# A helical minibinder against O13629

The binder covers a largely helical surface of its target, the protein with UniProt accession O13629, where exposed nonpolar side chains are bordered by loops and charged residues. All structures and binding effects described here are computed, and would need confirming by experiment.

Target sequence: MLEAVTNPKSSLATFSKQLNGLLQAKVVVCKSVNPYFNLALENYLYENSTAKHCLLLYTNSPSVIIGRNQNPWVEANVKLCRDNFVNIIRRKSGGGTVFHDFGNLNYSVLMNREEFSHTENASIMIQALRNLGVHARLNQRHDIVLAQSQRKISGSAYKISRNRCYHHGTMLLNSDLEGVREYLRSPSTGILSKGVSSTRSPVSNTKLLKAEFIKQVISCFLLHKSHSTTTKPLSKPRASSKRLYDIEPKSVITLEQNDLLGVPSILKAVNELQSWEWTFGQTPSFKQHLESTELSVSMDISVVHGRLEKVIFSTPNATLEHELSSIPWTGLCYESGFANTFLISGIHSKEAISILKWISDSI

Starting binder: DPEEKALELAYKAFELLRKGDFDEAVRMLQDAIQTARDIGDKEMQAVALSALGLAYERLGDLQRAMDYLEQAIRVAEQTNDEWLIELIKYALEWVKKEQ

Backbone model:
Amino acid sequence: MLEAVTNPKSSLATFSKQLNGLLQAKVVVCKSVNPYFNLALENYLYENSTAKHCLLLYTNSPSVIIGRNQNPWVEANVKLCRDNFVNIIRRKSGGGTVFHDFGNLNYSVLMNREEFSHTENASIMIQALRNLGVHARLNQRHDIVLAQSQRKISGSAYKISRNRCYHHGTMLLNSDLEGVREYLRSPSTGILSKGVSSTRSPVSNTKLLKAEFIKQVISCFLLHKSHSTTTKPLSKPRASSKRLYDIEPKSVITLEQNDLLGVPSILKAVNELQSWEWTFGQTPSFKQHLESTELSVSMDISVVHGRLEKVIFSTPNATLEHELSSIPWTGLCYESGFANTFLISGIHSKEAISILKWISDSI
Amino acid sequence: DPEEKALELAYKAFELLRKGDFDEAVRMLQDAIQTARDIGDKEMQAVALSALGLAYERLGDLQRAMDYLEQAIRVAEQTNDEWLIELIKYALEWVKKEQ
């Protein structure tokens, strides 16, 4: 690292000016592929942007994004994701689980509560698609689907508070639709969950070039918001749409993660989103029932805040049942392999070890 | 008492692993391994190495997890404790199975 040649006060003033410009931007294109940073940035802009409407565009490295109230052990193969460096992230908005990769574009429109519309941002996306020759429509679930095949190309969710909201979604451009299936296929059995379940729909890629779609989305967004007092929506593609983007280049900021390393609230949000307590600990309470006919045992598990609350064994062998019940299950993280530490401690009977192996193989 | 200290570190590390405090468990297990080496307790060394392997598995570092479990097996084989060897081999195969 070069020695610091800058005056600390000068560096602070430059950073404050850059941050103030960000908070006034109408469009932010983030180059980071770090999903924790991108979601933290979205929340930061949601809370602090002074623009009437702000469009955030970003792409994430391979990630499973679960909704605020979903159960990750129902929606995804958690261990497979971890083993393949696929992030699992709980977002702050509701809705179902999605997979992000380098082949999709994420969009988020941040606005004041009174500006919220379920359909307005979808109309902007549909116009951008139409301008590039993709015919799409909004269905009854508020998904964007291809007009011919009815296959889903964009889903969205929103967060609404007293004063602010955002409406965000994923546009499938060239995603690996075959590869995503394995990460979203939970191996778990016997879970009874009150969490929100995903409604899975057939999906398709638009096959658009990301750079061209970004240009059209920005153009359509800026044109639509500059005419927000008009009651007439744009009805057809405009030859000058790309030129609108060129006309307002200073209202569009391109951002990298390193530009915001000095913002404490973003760093705090990144740490929260990365935490086990947020991703897994915010899971709605659930139960699981497991049986082994071979070992003549069943196990009932209650999970609260991602941790075992209660574990009940049923087996004809009362001595074994007592031994298993004496294990301090309460407080353990619910995750694959949690029983392995009891197994290798070596203090349990051979019969109990057989049950511990079965648990390690089942969860 | 070095033997009491090594046992206390290992049991506390297992508790941390079960509660999800993996980074602290790793540090404590490294101390337990060194203490077990210093007193010549091969069984404790193998158990602590196994726990360290499981800690790295939970952290998502499967290569280190397998490396430490393999080390644990080699140390356990010096003890002639066939039960301990069997348990550590089971844990290694469990880590490999999810590949």

Each mutant is made from the running best, initially the starting binder. Residues belong to the binder unless identified as the target's.

## Helix 5 and the patch around target Ile344

The first mutant combines Phe14→Trp, Leu87→Tyr and Glu98→Lys. Phe14 rests on target Thr341 and Ile344, Leu87 grazes the surface around target Leu343, and Glu98 meets target Lys79. With these changes, the target is predicted to be engaged about as well as by the running best. The pose differs, however: Trp14 and Lys98 make no lasting contact, while Tyr87 lies against target Ser61, Pro62, Phe85 and Phe102. The tie therefore says little about the original site, and the changes are dropped.

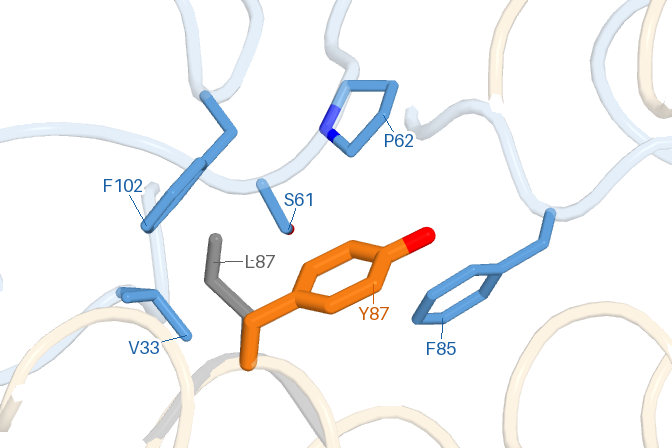
Leu87→Tyr near target Pro62, Phe85 and Phe102, with the old binder overlaid on the new pose (old side chain gray, new orange, target blue). Only one of the repeated predictions is pictured each time, with dashes for its possible hydrogen bonds; a bond that most other predictions lack is treated as absent in the text.

Trp83→Arg replaces a ring lying against target Lys350 and Ile353. Of the running best and this mutant, neither is the better predicted binder, so tryptophan stays. Arg83 hydrogen-bonds to the backbone of target His348, perhaps offsetting the lost packing.

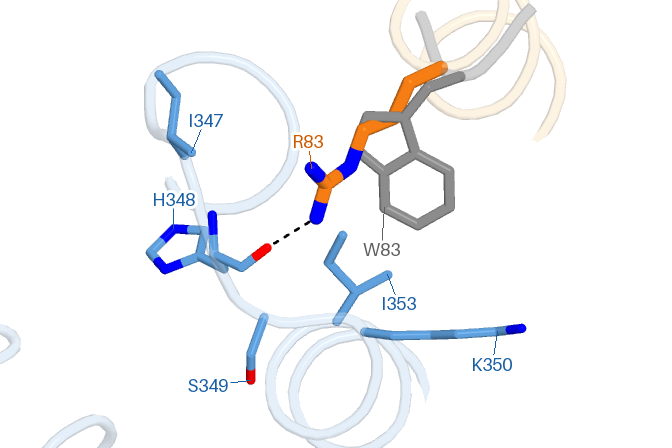
Trp83→Arg beside target His348, Lys350 and Ile353.

Ser50→Ala and Ala91→Leu alter two small residues that only brush target Ile344. In predicted binding, the advantage goes to the mutant by a wide margin, and it becomes the running best. Leu91 now sits against target Asn340 and Ile344, Ala50 remains peripheral, and Leu54 loses contact with that isoleucine. Leucine plausibly fills space that alanine leaves empty, and alanine favors helices more than serine does, but their contributions cannot be separated.

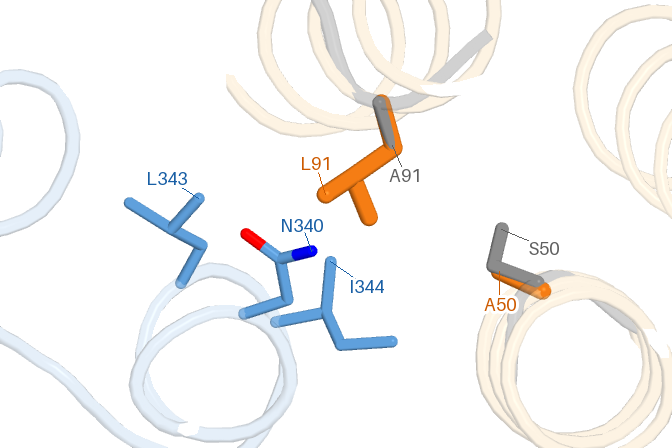
Ala91→Leu and Ser50→Ala near target Asn340, Leu343 and Ile344.

## Helices 1 and 5 along the target's loops

Next come Leu7→Arg and Arg18→Trp. Leu7 has no regular partner, whereas Arg18 contacts target Leu332 and Phe342 and hydrogen-bonds to target Cys333, Thr341 and Ser345. Under these changes, the modelled interface becomes neither stronger nor weaker, and both are set aside. Trp18 covers target Pro328, Leu332 and Phe342 and bonds to target Thr341, suggesting that either large side chain can supply both packing and a hydrogen bond.

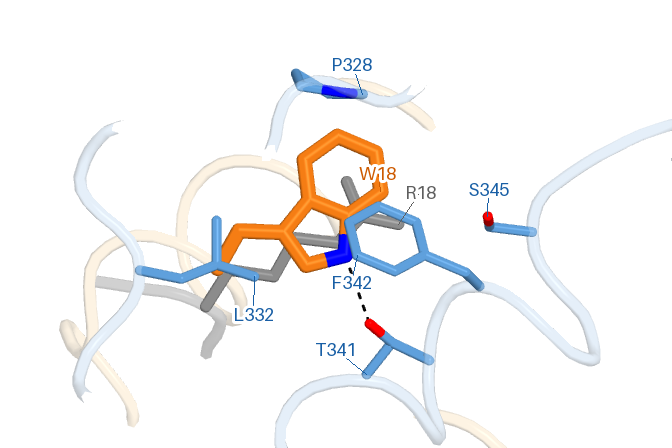
Arg18→Trp among target Pro328, Leu332, Thr341 and Phe342.

Ala10→Leu, at a position off the interface, is paired with Trp83→Arg, again removing the ring from target Lys350 and Ile353. With both in place, the target is predicted to be engaged better than by the running best, and both are kept. Arg83 bonds to the backbone of target His348 while touching target Ile353, and Leu87 settles against target Leu343. Leu10 gains no partner. Since arginine alone tied earlier, the gain may depend on Leu10 or on the changes adopted since.

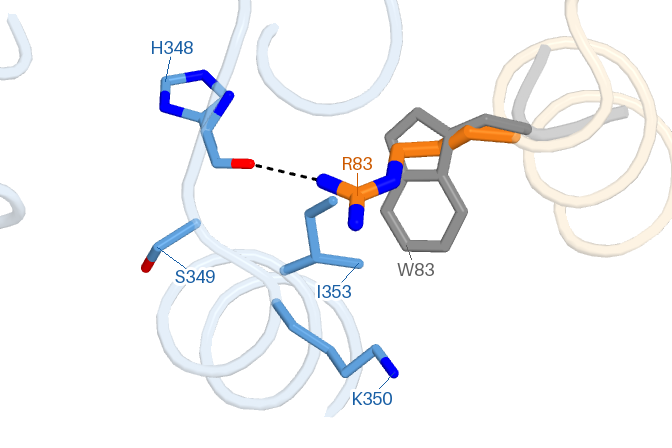
Trp83→Arg with target His348, Ser349, Lys350 and Ile353.

Leu7→Trp, Leu10→Ala and Tyr11→Glu replace residues without persistent target contacts. Neither the mutant nor the running best emerges as the better predicted binder, so nothing is adopted. Glu11 merely skims target Ser345 and Gly346. Leu10 appears dispensable, at least in this combination.

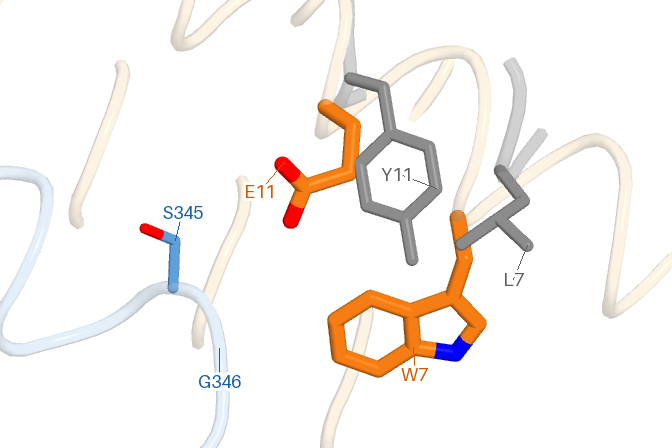
Tyr11→Glu and Leu7→Trp, shown with target Ser345 and Gly346.

Phe14→Leu, Arg18→Asp and Arg58→Tyr come together. Phe14 covers target Thr341, Ile344 and Ser345, and Arg18 lies along target Leu332 and Phe342 amid several hydrogen bonds. Arg58 forms a salt bridge with target Glu335 and bonds to the backbone of target Gly337. The computed binding advantage lies heavily with the running best, which stays. The mutant cannot be placed reliably, so its contacts are unknown. Shrinking two packing side chains while removing a salt bridge probably costs too much, though no single change can be blamed.

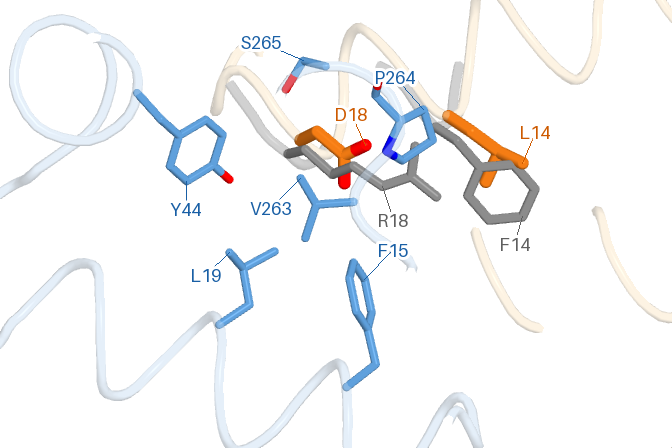
Arg18→Asp and Phe14→Leu, with the old binder overlaid on the new pose, near target Phe15, Leu19 and Tyr44.

Of the residues replaced by Leu7→Arg, Tyr11→Glu and Leu17→Met, only Leu17 consistently touches the target, at its Thr341. The interface is expected to grow neither stronger nor weaker, and the running best stands. Met17 keeps the same contact, as one might expect of a similarly sized nonpolar side chain.

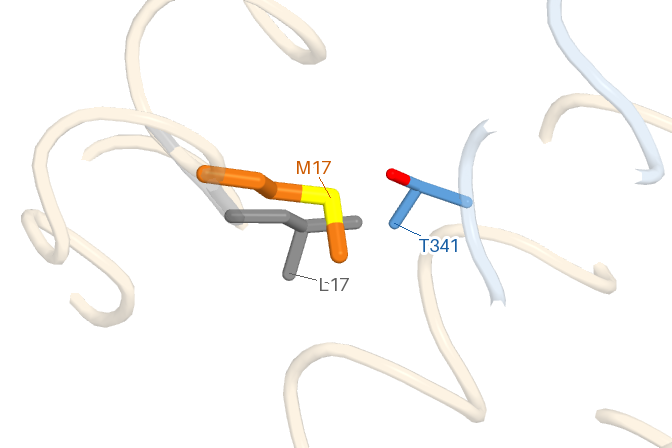
Leu17→Met beside target Thr341.

Arg83→Glu, Leu87→Arg, Tyr90→Asp and Trp94→Ile all fall on helix 5. Arg83 meets target His348 and Ile353, and Leu87 target Leu343 and Ile353. Tyr90 spans target Leu343, Lys357 and Asp361, while Trp94 covers target Ser336, Gly337 and Ser360. With these changes, predicted engagement is far worse than with the running best, and they are discarded. Glu83 and Ile94 scarcely reach the target. Arg87 gains hydrogen bonds to the target's backbone and Asp90 a salt bridge with target Lys357, but these apparently cannot repay the lost aromatic packing and the cost of drawing charges out of water.

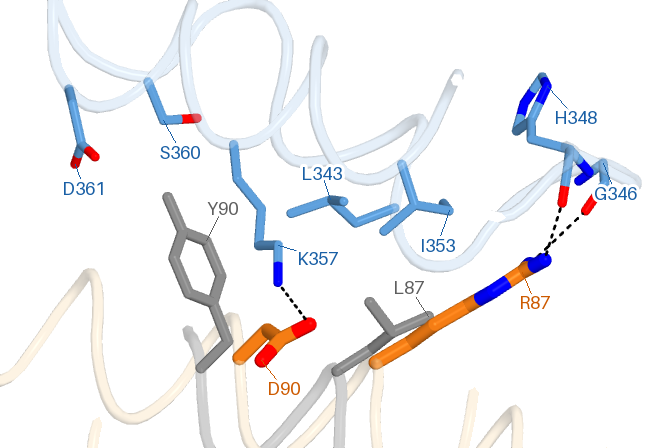
Leu87→Arg and Tyr90→Asp near target Leu343, His348, Ile353 and Lys357.

Leu7→Arg, Tyr11→Glu and Leu17→Met return, now with Glu93→Arg. Again only Leu17 has a regular partner, target Thr341. Of the two designs, the mutant is the slightly better predicted binder, and all four changes carry forward. Met17 holds its contact, and the other three remain off the interface. Arg93 is all that distinguishes this mutant from the earlier tie, yet it makes no contact that explains the small gain.

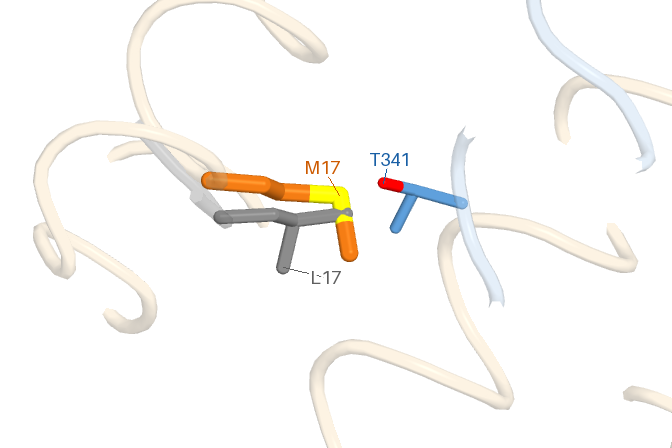
Leu17→Met next to target Thr341.

Arg18→Trp is now combined with Arg93→Glu. Arg18 rests on target Pro328, Leu332 and Phe342, while Arg93 has no stable partner. Against the running best, predicted binding is a tie, and both arginines stay. Trp18 contacts target Leu332 and Phe342 and bonds to target Thr341, again seeming an adequate substitute.

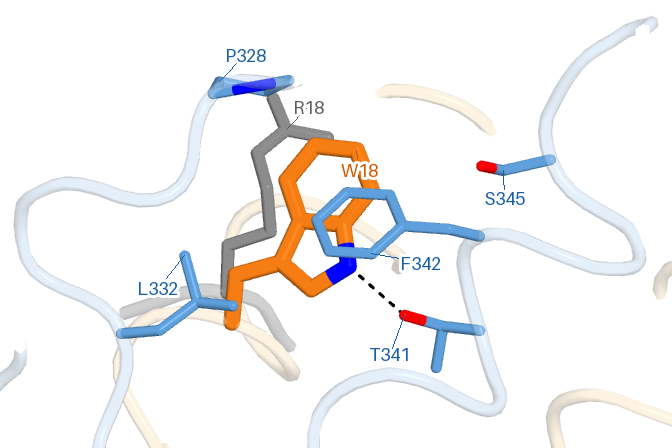
Arg18→Trp near target Leu332, Thr341 and Phe342.

## Helix 3 and the rim of the interface

Leu54→Phe enlarges a side chain seated on target Asn340 and Thr341, accompanied by Arg93→Glu off the interface. Under this pair, the modelled interface becomes weaker, so neither is kept. Phe54 touches the same residues, but Met17 loses target Thr341 and Glu57 loses its salt bridge with target Lys79. The ring may be nudging neighboring contacts apart, although Glu93 could contribute to the loss.

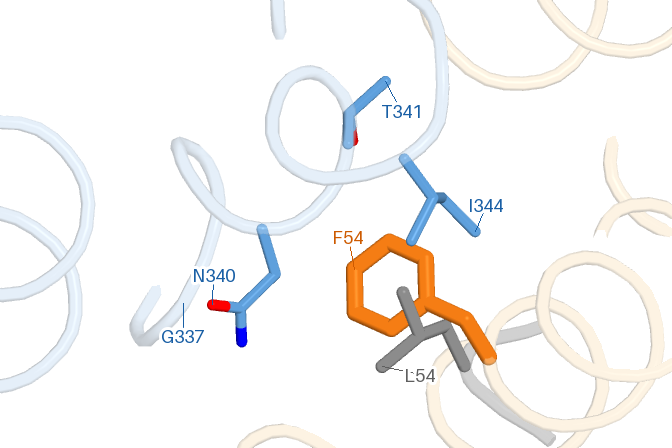
Leu54→Phe beside target Gly337, Asn340, Thr341 and Ile344.

Lys19→Gln and Phe22→Tyr also arrive with Arg93→Glu. The backbone of Lys19 bonds to target Arg307, and Phe22 just reaches target Glu335. The target is predicted to be engaged about as well as by the running best, which is retained. Gln19 preserves the backbone bond, which needs no particular side chain. Tyr22 adds a hydrogen bond to target Glu335, possibly offset by lost salt bridges from Glu57 to target Lys79 and from Lys97 to target Asp361.

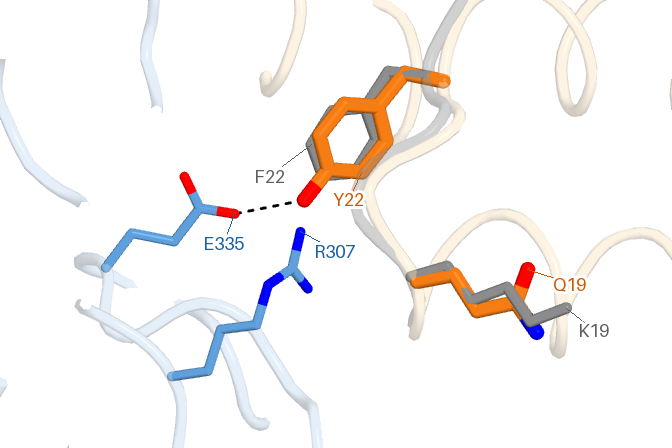
Lys19→Gln and Phe22→Tyr with target Arg307 and Glu335.

Glu11→Tyr and Arg93→Glu restore starting residues at two positions without lasting target contacts. Neither design is the better predicted binder, and the running best is unchanged. The restored residues find no partners either, suggesting that these positions matter little.

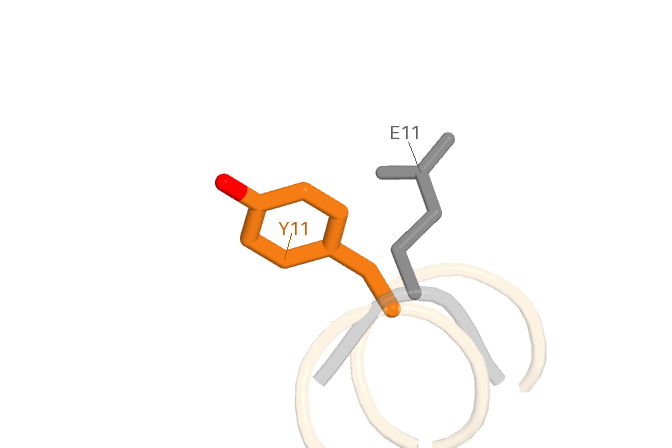
Glu11→Tyr, with no target residue near enough to draw.

## The interface as a whole

The best design carries Leu7→Arg, Ala10→Leu, Tyr11→Glu, Leu17→Met, Ser50→Ala, Trp83→Arg, Ala91→Leu and Glu93→Arg. It is confidently positioned on the target and predicted to bind far better than the starting binder.

Final sequence: DPEEKARELLEKAFELMRKGDFDEAVRMLQDAIQTARDIGDKEMQAVALAALGLAYERLGDLQRAMDYLEQAIRVAEQTNDERLIELIKYLLRWVKKEQ

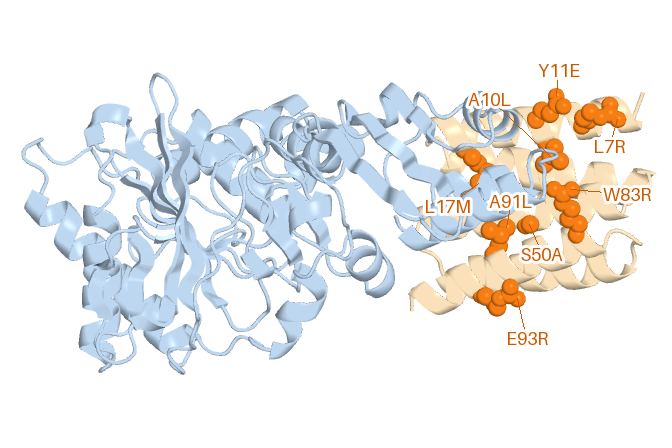
The final complex, with the target pale blue, the binder pale orange and side chains that differ from the start as orange spheres.

The predictions favor nonpolar coverage of the target helix from Asn340 to Ile344, supplied by Phe14, leucine or methionine at 17, and leucines at 54, 87 and 91. The largest gain comes with Leu91 and Ala50 together. Around this center, they favor side chains that can both pack and hydrogen-bond: arginine or tryptophan at 18 and 83, along with Tyr90 and Trp94. At the rim, Glu57 complements target Lys79 and Arg82, and Arg58 complements target Glu335, while positions 7, 11 and 93 tolerate variety.

The warnings all come from combined changes. The predictions disfavor extra bulk at 54, shrinking 14 and 18 while removing the charge at 58, and trading the aromatic and nonpolar face of helix 5 for smaller or charged residues, even when new salt bridges appear.